# Minibinder substitutions against an SCO family protein

The target was an SCO family protein from Terriglobia.

Target sequence: MACWSWTGSGSKLLLCAAAVALAACDSNSGLPVYNTVPQFTLTDQSGAAFDSSNLDKHIWVADFMFTSCPGPCPRMSSQMRQVQTALAYADVKILSFTIDPEHDTPQVLTDYAVRYAARPDIWHFLTGPVATLQHLDRDVFQLGDIDGTLQHSTRFILVDRKSRIRGFYQTSQPNEVPRLIADAKSLLRERS

Starting minibinder: GHHRFSFRESIAYAEKLLEENGLEDNKEAQEALKEMAKALDGDDEDAYWKAFFEFYDVIDRHQ

Backbone model:
């Protein structure tokens, strides 16, 4: 009949076991896991088809931009050039999606890419059907930039080797681009 | 539509960033802003982008 001290201990053991099970969810880098990016096909700045399968097993960083934007986009593209430089030692890709595909043709995007010293093997500028770009913007990345106005988010997005979104970075805020670079380096060390 | 880059609006945005980052008295940033405006007045796009990157290099060092 001395089992009540044991039953009390059993309840604490169940709480401890539940806490241990919950603590195992994001052990590798500690970065969250958000939406998974579905398959897409767009057109890169060279005019070639870009299939999202090119990103399989790559870490990548994304933003939304348009080439005629006078303020936030030039700053963001300058910041993305810094990301390209910091991560060039590794197999990390950069994708910039236009929110103005009617104006931002492949040739317009090539001229833009050259201005920012984009390496074609790393940094892809993507245009294509507005419906595809709207789906990525609104439903996948949850940014809402393509709404018939030429406004856009100043966020960068970090995606892992399994096409899972792992972070959002408000580039207008201090330390956000350094934080993105540090998190990308953490994902490079992550086993999966 | 004609979606054209506005150099004038780009300079206005850079001035706003300078103020927001508390760098109004930074000589290097102010010199780069002056060179952007001079390049616009002289219709010298290459000089504009050179000064543009000099300006943002200063801003980014203070991030």
């Amino acid at each position: 009949m001395a089992c009540w001290s044991w039953t009390g201990s059993g309840s604490k053991l169940l709480l401890c076991a539940a806490a241990v099970a919950l603590a195992a969810c994001d052990s590798n880098s500690g970065l969250p896991v958000y939406n998974t990016v579905p398959q897409f096909t767009l057109t890169d700045q060279s005019g070639a088809a870009f299939d999202s399968s090119n990103l399989d097993k790559h870490i990548w960083v994304a933003d939304f931009m348009f080439t005629s934007c006078p303020g936030p986009c030039p700053r963001m593209s300058s910041q993305m050039r810094q990301v390209q430089t910091a991560l060039a030692y590794a197999d990390v890709k950069i994708l910039s999606f236009t929110i103005d595909p009617e104006h931002d043709t492949p040739q317009v995007l090539t001229d833009y890419a050259v201005r920012y010293a984009a390496r074609p093997d790393i940094w892809h500028f993507l245009t294509g059907p507005v419906a595809t770009l709207q789906h990525l913007d609104r439903d996948v990345f949850q940014l809402g930039d393509i709404d018939g106005t030429l406004q856009h988010s100043t966020r960068f997005i970090l995606v892992d080797r399994k096409s899972r979104i792992r972070g959002f970075y408000q580039t207008s805020q201090p330390n956000e681009v350094p934080r993105l670079i540090a998190d990308a380096k953490s994902l490079l060390r992550e086993r999966s | 539509g004609h979606h054209r880059f506005s150099f004038r609006e780009s300079i206005a945005y850079a001035e706003k960033l300078l103020e927001e980052n508390g760098l109004e008295d930074n000589k290097e940033a102010q010199e780069a802003l002056k060179e952007m405006a001079k390049a616009l007045d002289g219709d010298d796009e290459d000089a504009y982008w050179k000064a543009f990157f000099e300006f943002y290099d200063v801003i980014d060092r203070h991030q």

All structures and effects on binding described here came from calculation, and none was measured in an experiment.

## Around the target's R75

The first candidate, Y13→F + Q63→Y, was predicted to improve binding. In the binder's helix 1, F13 lay against the target's G71 and P72 just as the tyrosine had. At the C-terminus, Q63 had only grazed the target, whereas Y63 packed against its R75, Q173 and P174 and hydrogen-bonded to the backbone of S172. A broad ring with a polar tip suits such a mixed surface and probably supplied the gain, although the substitutions were not separated. Both entered the parent sequence, the best design so far, on which each new candidate was built.

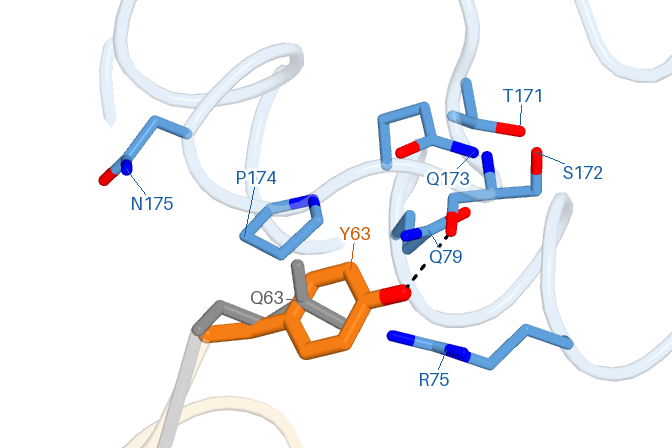
Q63→Y near the target's R75, S172, Q173 and P174, with the old side chain in gray, the new one in orange and target residues in blue. Only one of the repeated predictions is pictured each time, with dashes for its possible hydrogen bonds; the discussion ignores those that don't recur across predictions.

R4→N + E9→F + L17→W ranked far worse, and the parent was kept. The binder's R4, in the N-terminal loop, had brushed the target's S68, while E9 and L17 in helix 1 had rested on its P70 and R75, respectively. The candidate could not be placed on the target with confidence, so its contacts were unknown. Large aromatics may have crowded the face of helix 1.

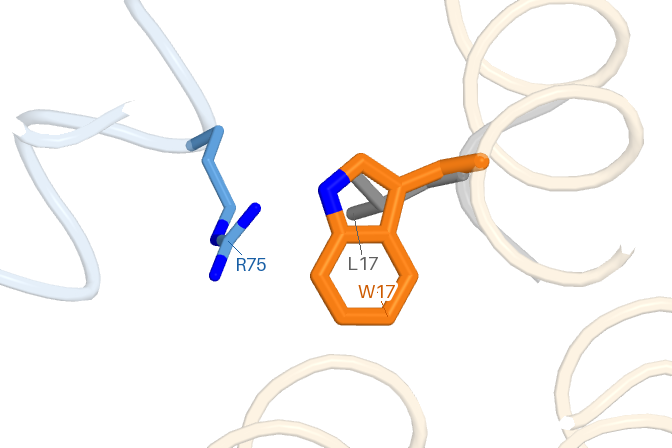
L17→W beside the target's R75, with the variant superimposed on the parent's pose.

The calculation favored F13→Y + D60→N + R61→E. The restored Y13 kept its contacts with the target's G71 and P72, and also packed against and hydrogen-bonded to R75. In helix 3, D60 had formed a salt bridge with that arginine and a hydrogen bond with the target's Q82. N60 instead hydrogen-bonded to S78 while still touching Q82. Position 61 had no lasting contact either way, and the binder's Y63 slipped off Q173 and P174. Neutral hydrogen bonds may have compensated for the lost ion pair, and all three substitutions were carried forward.

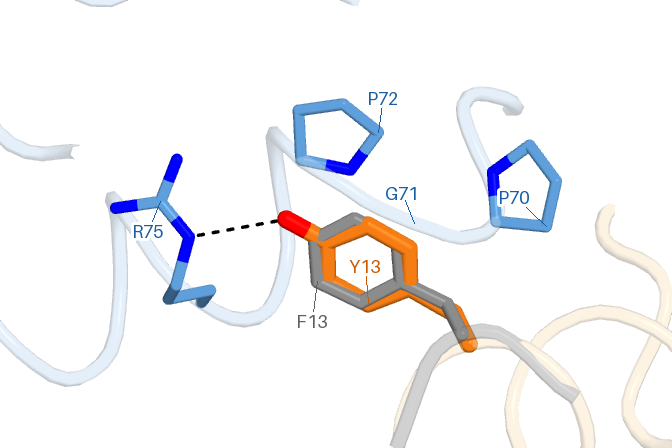
F13→Y beside the target's P70, G71, P72 and R75.

Y56→H + Y63→R was strongly disfavored and was dropped. Both binder tyrosines had packed against the target's R75, and Y56, in helix 3, had also touched S78. No reliable complex emerged. Plausibly, the smaller histidine covered less of this surface, while the new arginine brought a like charge close to R75.

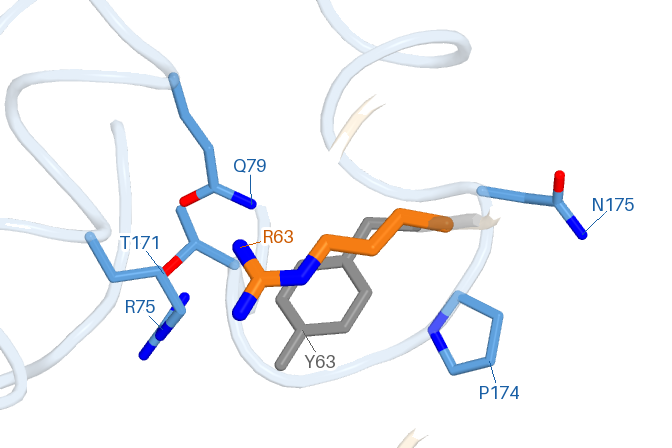
Y63→R near the target's R75, P174 and N175, with the variant overlaid on the parent's pose.

N21→Y, on its own, ranked better and joined the parent sequence. This helix 1 position went from no persistent contact to a light touch on the target's R75, T171 and S172. Meanwhile the binder's Y63 left R75, returned to P174 and formed a backbone-to-backbone hydrogen bond with the target's N175. Because Y21 itself touched so little, the benefit may have been indirect, through the seating of the C-terminus.

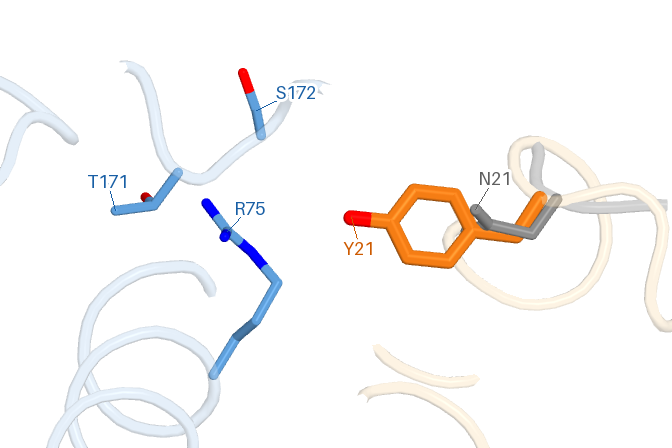
N21→Y near the target's R75, T171 and S172.

## The patches at the target's P74 and R115

F5→R + Y21→H + F53→M was predicted to impair binding severely, leaving the parent unchanged. F5, in the binder's N-terminal loop, had covered the target's C69, P70 and P74, and F53, in helix 3, had packed against its R81, R115 and Y116. Y21 had been peripheral. The model gave no trustworthy arrangement of the complex. A charged arginine on the nonpolar cysteine and proline patch was a likely liability, but its effect could not be separated from the others.

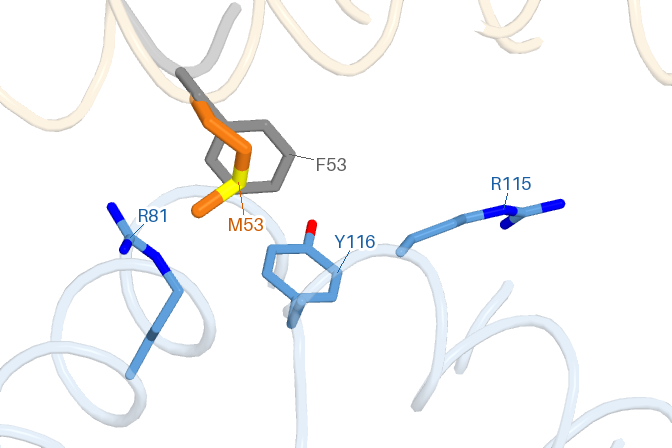
F53→M beside the target's R81, R115 and Y116.

E9→K + F52→R + F53→Y also ranked far worse and was discarded, with no dependable pose. In the parent, E9 had lain on the target's P70, F52 on its P74 and Y116, and F53 on its R81, R115 and Y116. The candidate added positive charge against an arginine-rich site and put part of it where a hydrophobic ring had been. Either feature could have contributed.

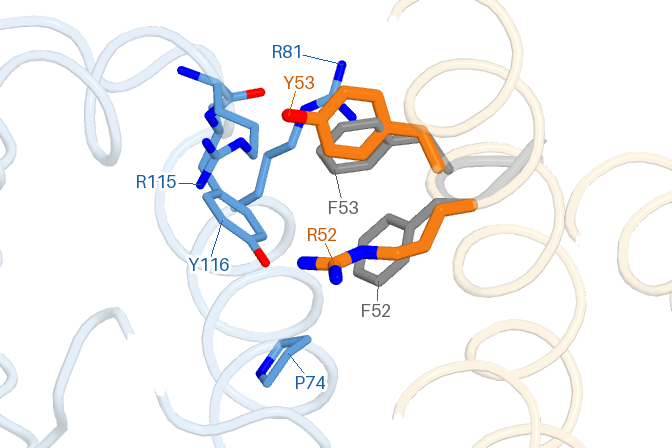
F53→Y and F52→R near the target's P74, R81, R115 and Y116, with the variant placed on the parent's pose.

The calculation strongly disfavored L17→P + F53→A + Y63→K, and none was retained. The binder's L17 had touched the target's R75, F53 had covered the R115 patch, and Y63 had packed against Q173 and P174. Again the binding mode was uncertain. Each substitution carried a chemical risk: proline disrupts helices, alanine leaves little side chain to pack, and lysine lacks the flat face of tyrosine.

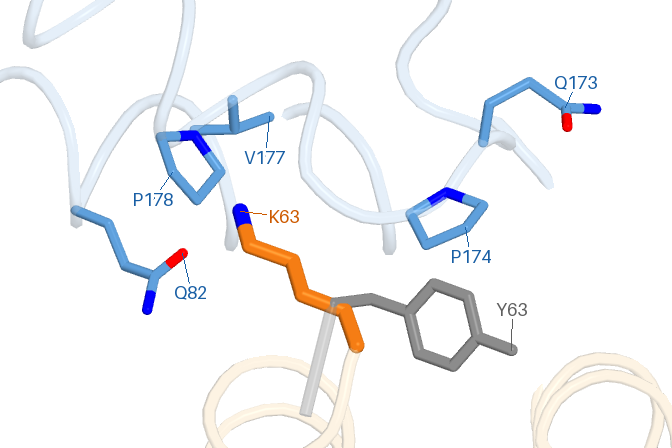
Y63→K near the target's Q173 and P174, with the variant superimposed on the parent's pose.

## Polar groups on helices 1 and 3

N60→Q + E61→Q + Y63→W ranked worse, so the parent stood. The longer Q60 lost the hydrogen bond to the target's S78 and only skimmed Q82, while position 61 still made no steady contact. W63 preserved the backbone hydrogen bond with the target's N175, but its ring lay on S78 and Q79 instead of Q173 and P174. Side-chain reach seemed to matter here, since even chemically similar replacements missed the earlier partners.

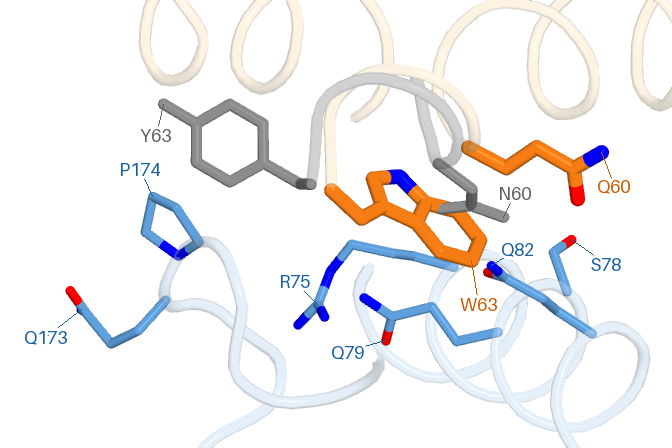
Y63→W and N60→Q among the target's S78, Q79, Q82, Q173 and P174.

For R4→T + E9→N + Y13→F, the predicted loss of binding was large, and the candidate was set aside. The binder's T4 brushed the target's S68 as R4 had, along with H103, and N9 stayed on P70. F13 kept G71 and P72 but lost both the packing and the hydrogen bond with R75. The missing hydroxyl may have contributed, but F13 had also appeared in a favored candidate, so these contacts did not fully explain the drop.

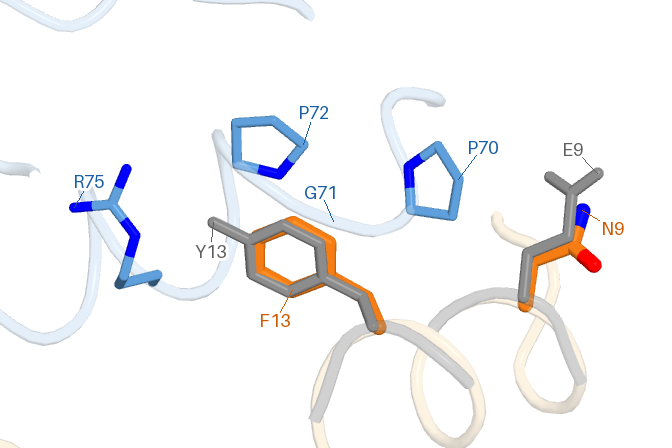
Y13→F and E9→N beside the target's P70, G71, P72 and R75.

N60→T + Y63→F was heavily disfavored and was not adopted. The binder's T60 hydrogen-bonded to the target's Q82 instead of S78. F63 kept the backbone bond to N175 but moved from Q173 and P174 to R75 and Q79, and the binder's Y21 gained a hydrogen bond to the target's S172 backbone. As in the Q60 and W63 candidate, leaving both S78 and the Q173–P174 surface accompanied a poorer result, though the size of this loss was not obvious from the contacts.

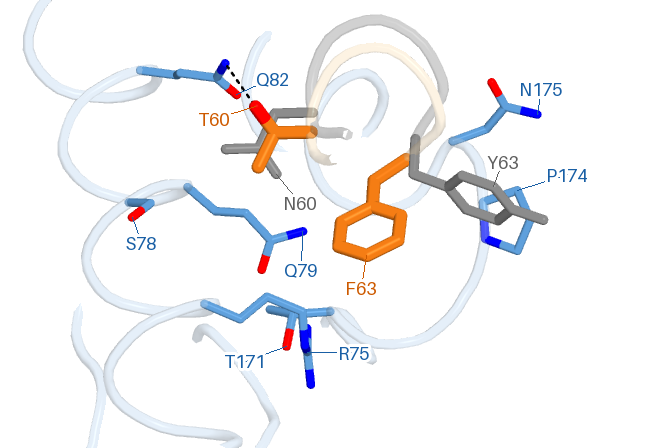
Y63→F and N60→T near the target's R75, S78, Q79, Q82 and P174.

## The middle of helix 3

E15→R + F52→L + F53→I was predicted to improve binding, and all three passed into the parent sequence. Position 15, in helix 1, had no stable target contact before or after. L52 stayed on the target's P74 but released Y116, and I53 stayed on R115 and Y116 but released R81. The binder's D57 now formed a salt bridge with R81 and a hydrogen bond with S78, and its Y56 traded S78 for P74. The target's R75 lost its hydrogen bond from Y13 and its contact with L17. Smaller, branched hydrophobes may have let helix 3 settle so that D57 could engage, although no substitution was tested alone.

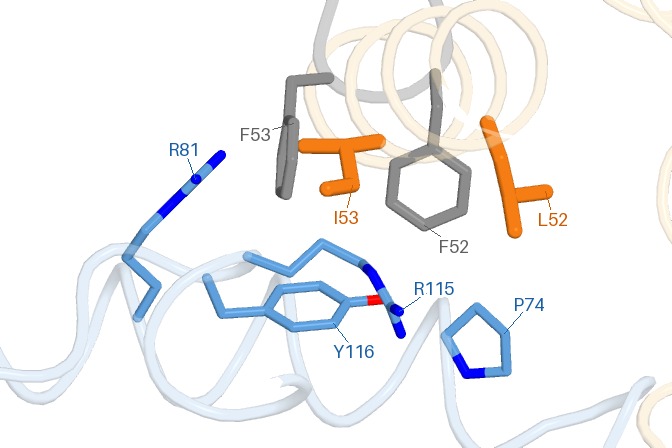
F53→I and F52→L against the target's P74, R81, R115 and Y116.

## The chain ends and the target's P70 loop

S10→A alone ranked far worse, and serine stayed. In helix 1, A10 touched the target's P70 just as S10 had, but the binder's F5 lost its packing on S68 and C69. The serine hydroxyl may have helped hold the N-terminal loop in position, an inference that the direct contacts could not confirm.

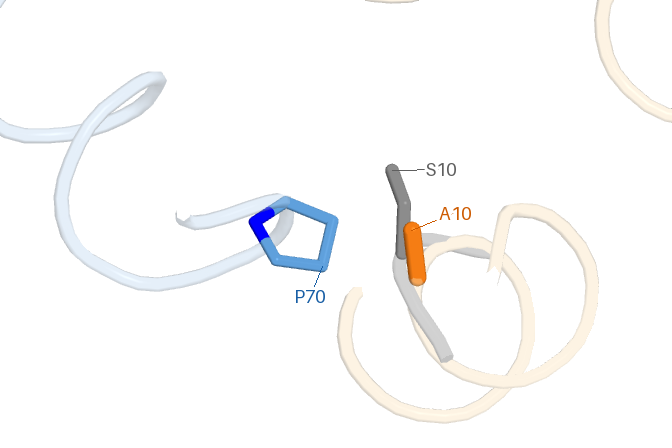
S10→A beside the target's P70.

H3→E + E35→A left the ranking essentially unchanged and was not carried forward. The binder's H3 had packed against the target's L150, whereas E3 found no steady partner. Position 35, in helix 2, made no lasting contact in either form. The binder's H2 picked up a contact with the target's F66, perhaps offsetting the loss.

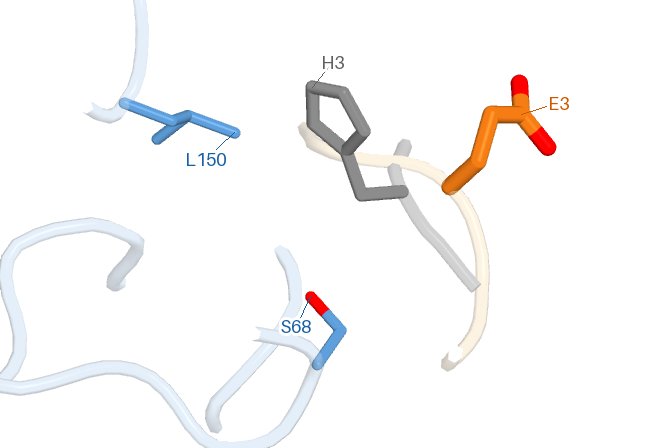
H3→E near the target's S68 and L150.

R4→G + S10→A was predicted to impair binding sharply, and the parent was retained. G4 gave up the arginine's faint contact with the target's S68, and A10 again rested on P70. Since S10→A had been strongly disfavored alone, it could account for the result, and glycine did not rescue it.

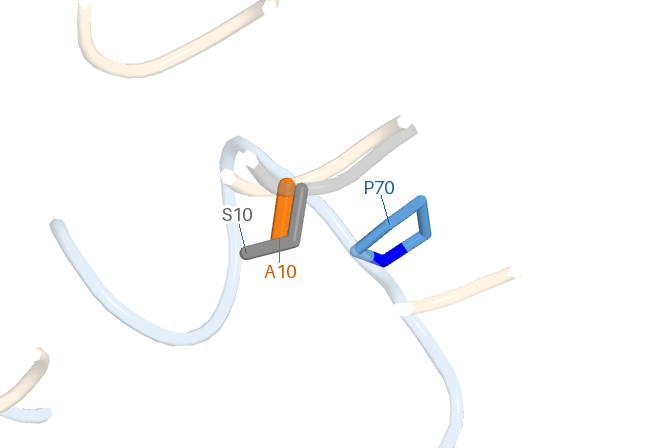
S10→A next to the target's P70.

The calculation was largely indifferent to H2→F, which was not kept. The binder's H2 had only grazed the target's D100 and E102, and F2 made no persistent contact. There was little to lose, and these acidic residues presumably offered a phenyl ring little to gain.

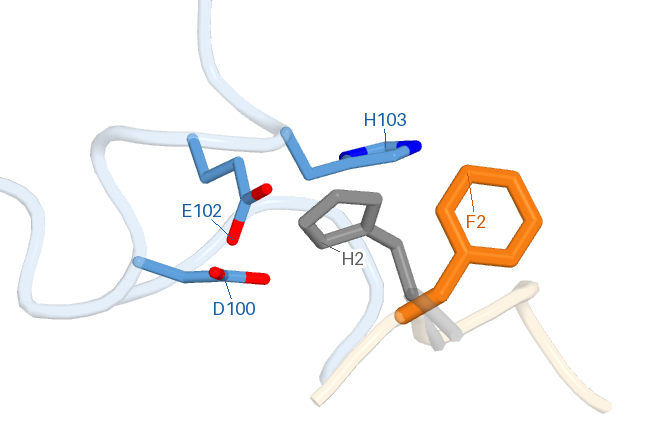
H2→F near the target's D100, E102 and H103.

Y21→M + E61→K + Y63→Q ranked about level with the parent, which remained in place. The binder's M21 and K61 lost marginal contacts, with the target's R75 and S172 and with its Q82, respectively. Y63 had hydrogen-bonded to the S172 backbone and packed on Q173 and P174, whereas Q63 only brushed R75, Q79, P174 and N175. The contacts did not explain why this cost so little, but the two tyrosines were evidently not indispensable in this background.

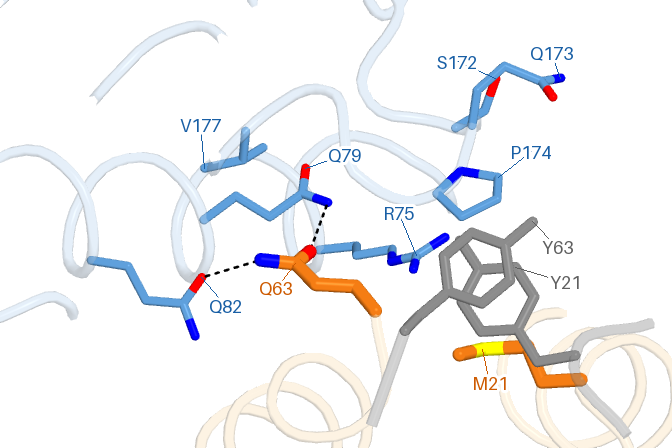
Y63→Q and Y21→M near the target's R75, S172, Q173 and P174.

## What this target wants from a binder

The best design overall carried E15→R + N21→Y + F52→L + F53→I + D60→N + R61→E + Q63→Y. It ranked far better than the start, with a confidently modelled interface.

Final sequence: GHHRFSFRESIAYARKLLEEYGLEDNKEAQEALKEMAKALDGDDEDAYWKALIEFYDVINEHY

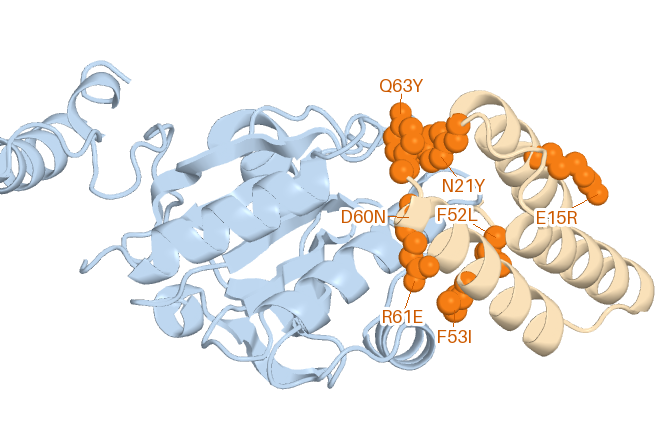
The final complex, with the target in pale blue, the binder in pale orange and side chains that differ from the start as orange spheres.

The predictions favored close packing along the target's S68–P72 loop, supplied by the binder's F5, E9, S10 and Y13. Serine at position 10 had the clearest individual support. On helix 3, they favored branched hydrophobes at 52 and 53, facing the target's P74 and its R115 and Y116, flanked by the aromatics W49 on R115 and Y56 on P74 and R75.

Farther along, the favored design used short polar side chains: D57 paired with the target's R81 and S78, and N60 hydrogen-bonded to S78 and the R75 backbone. Tyrosine at binder position 63 suited the target's S172–P174 loop, although glutamine was tolerated in one combination. Binder positions 2, 3 and 35 appeared permissive.

The calculations argued against alanine at position 10. They also disfavored candidates with positive charges at 5, 9, 52 or 63, proline or tryptophan at 17, histidine at 56, or glutamine or threonine at 60, though these were tested only alongside other substitutions.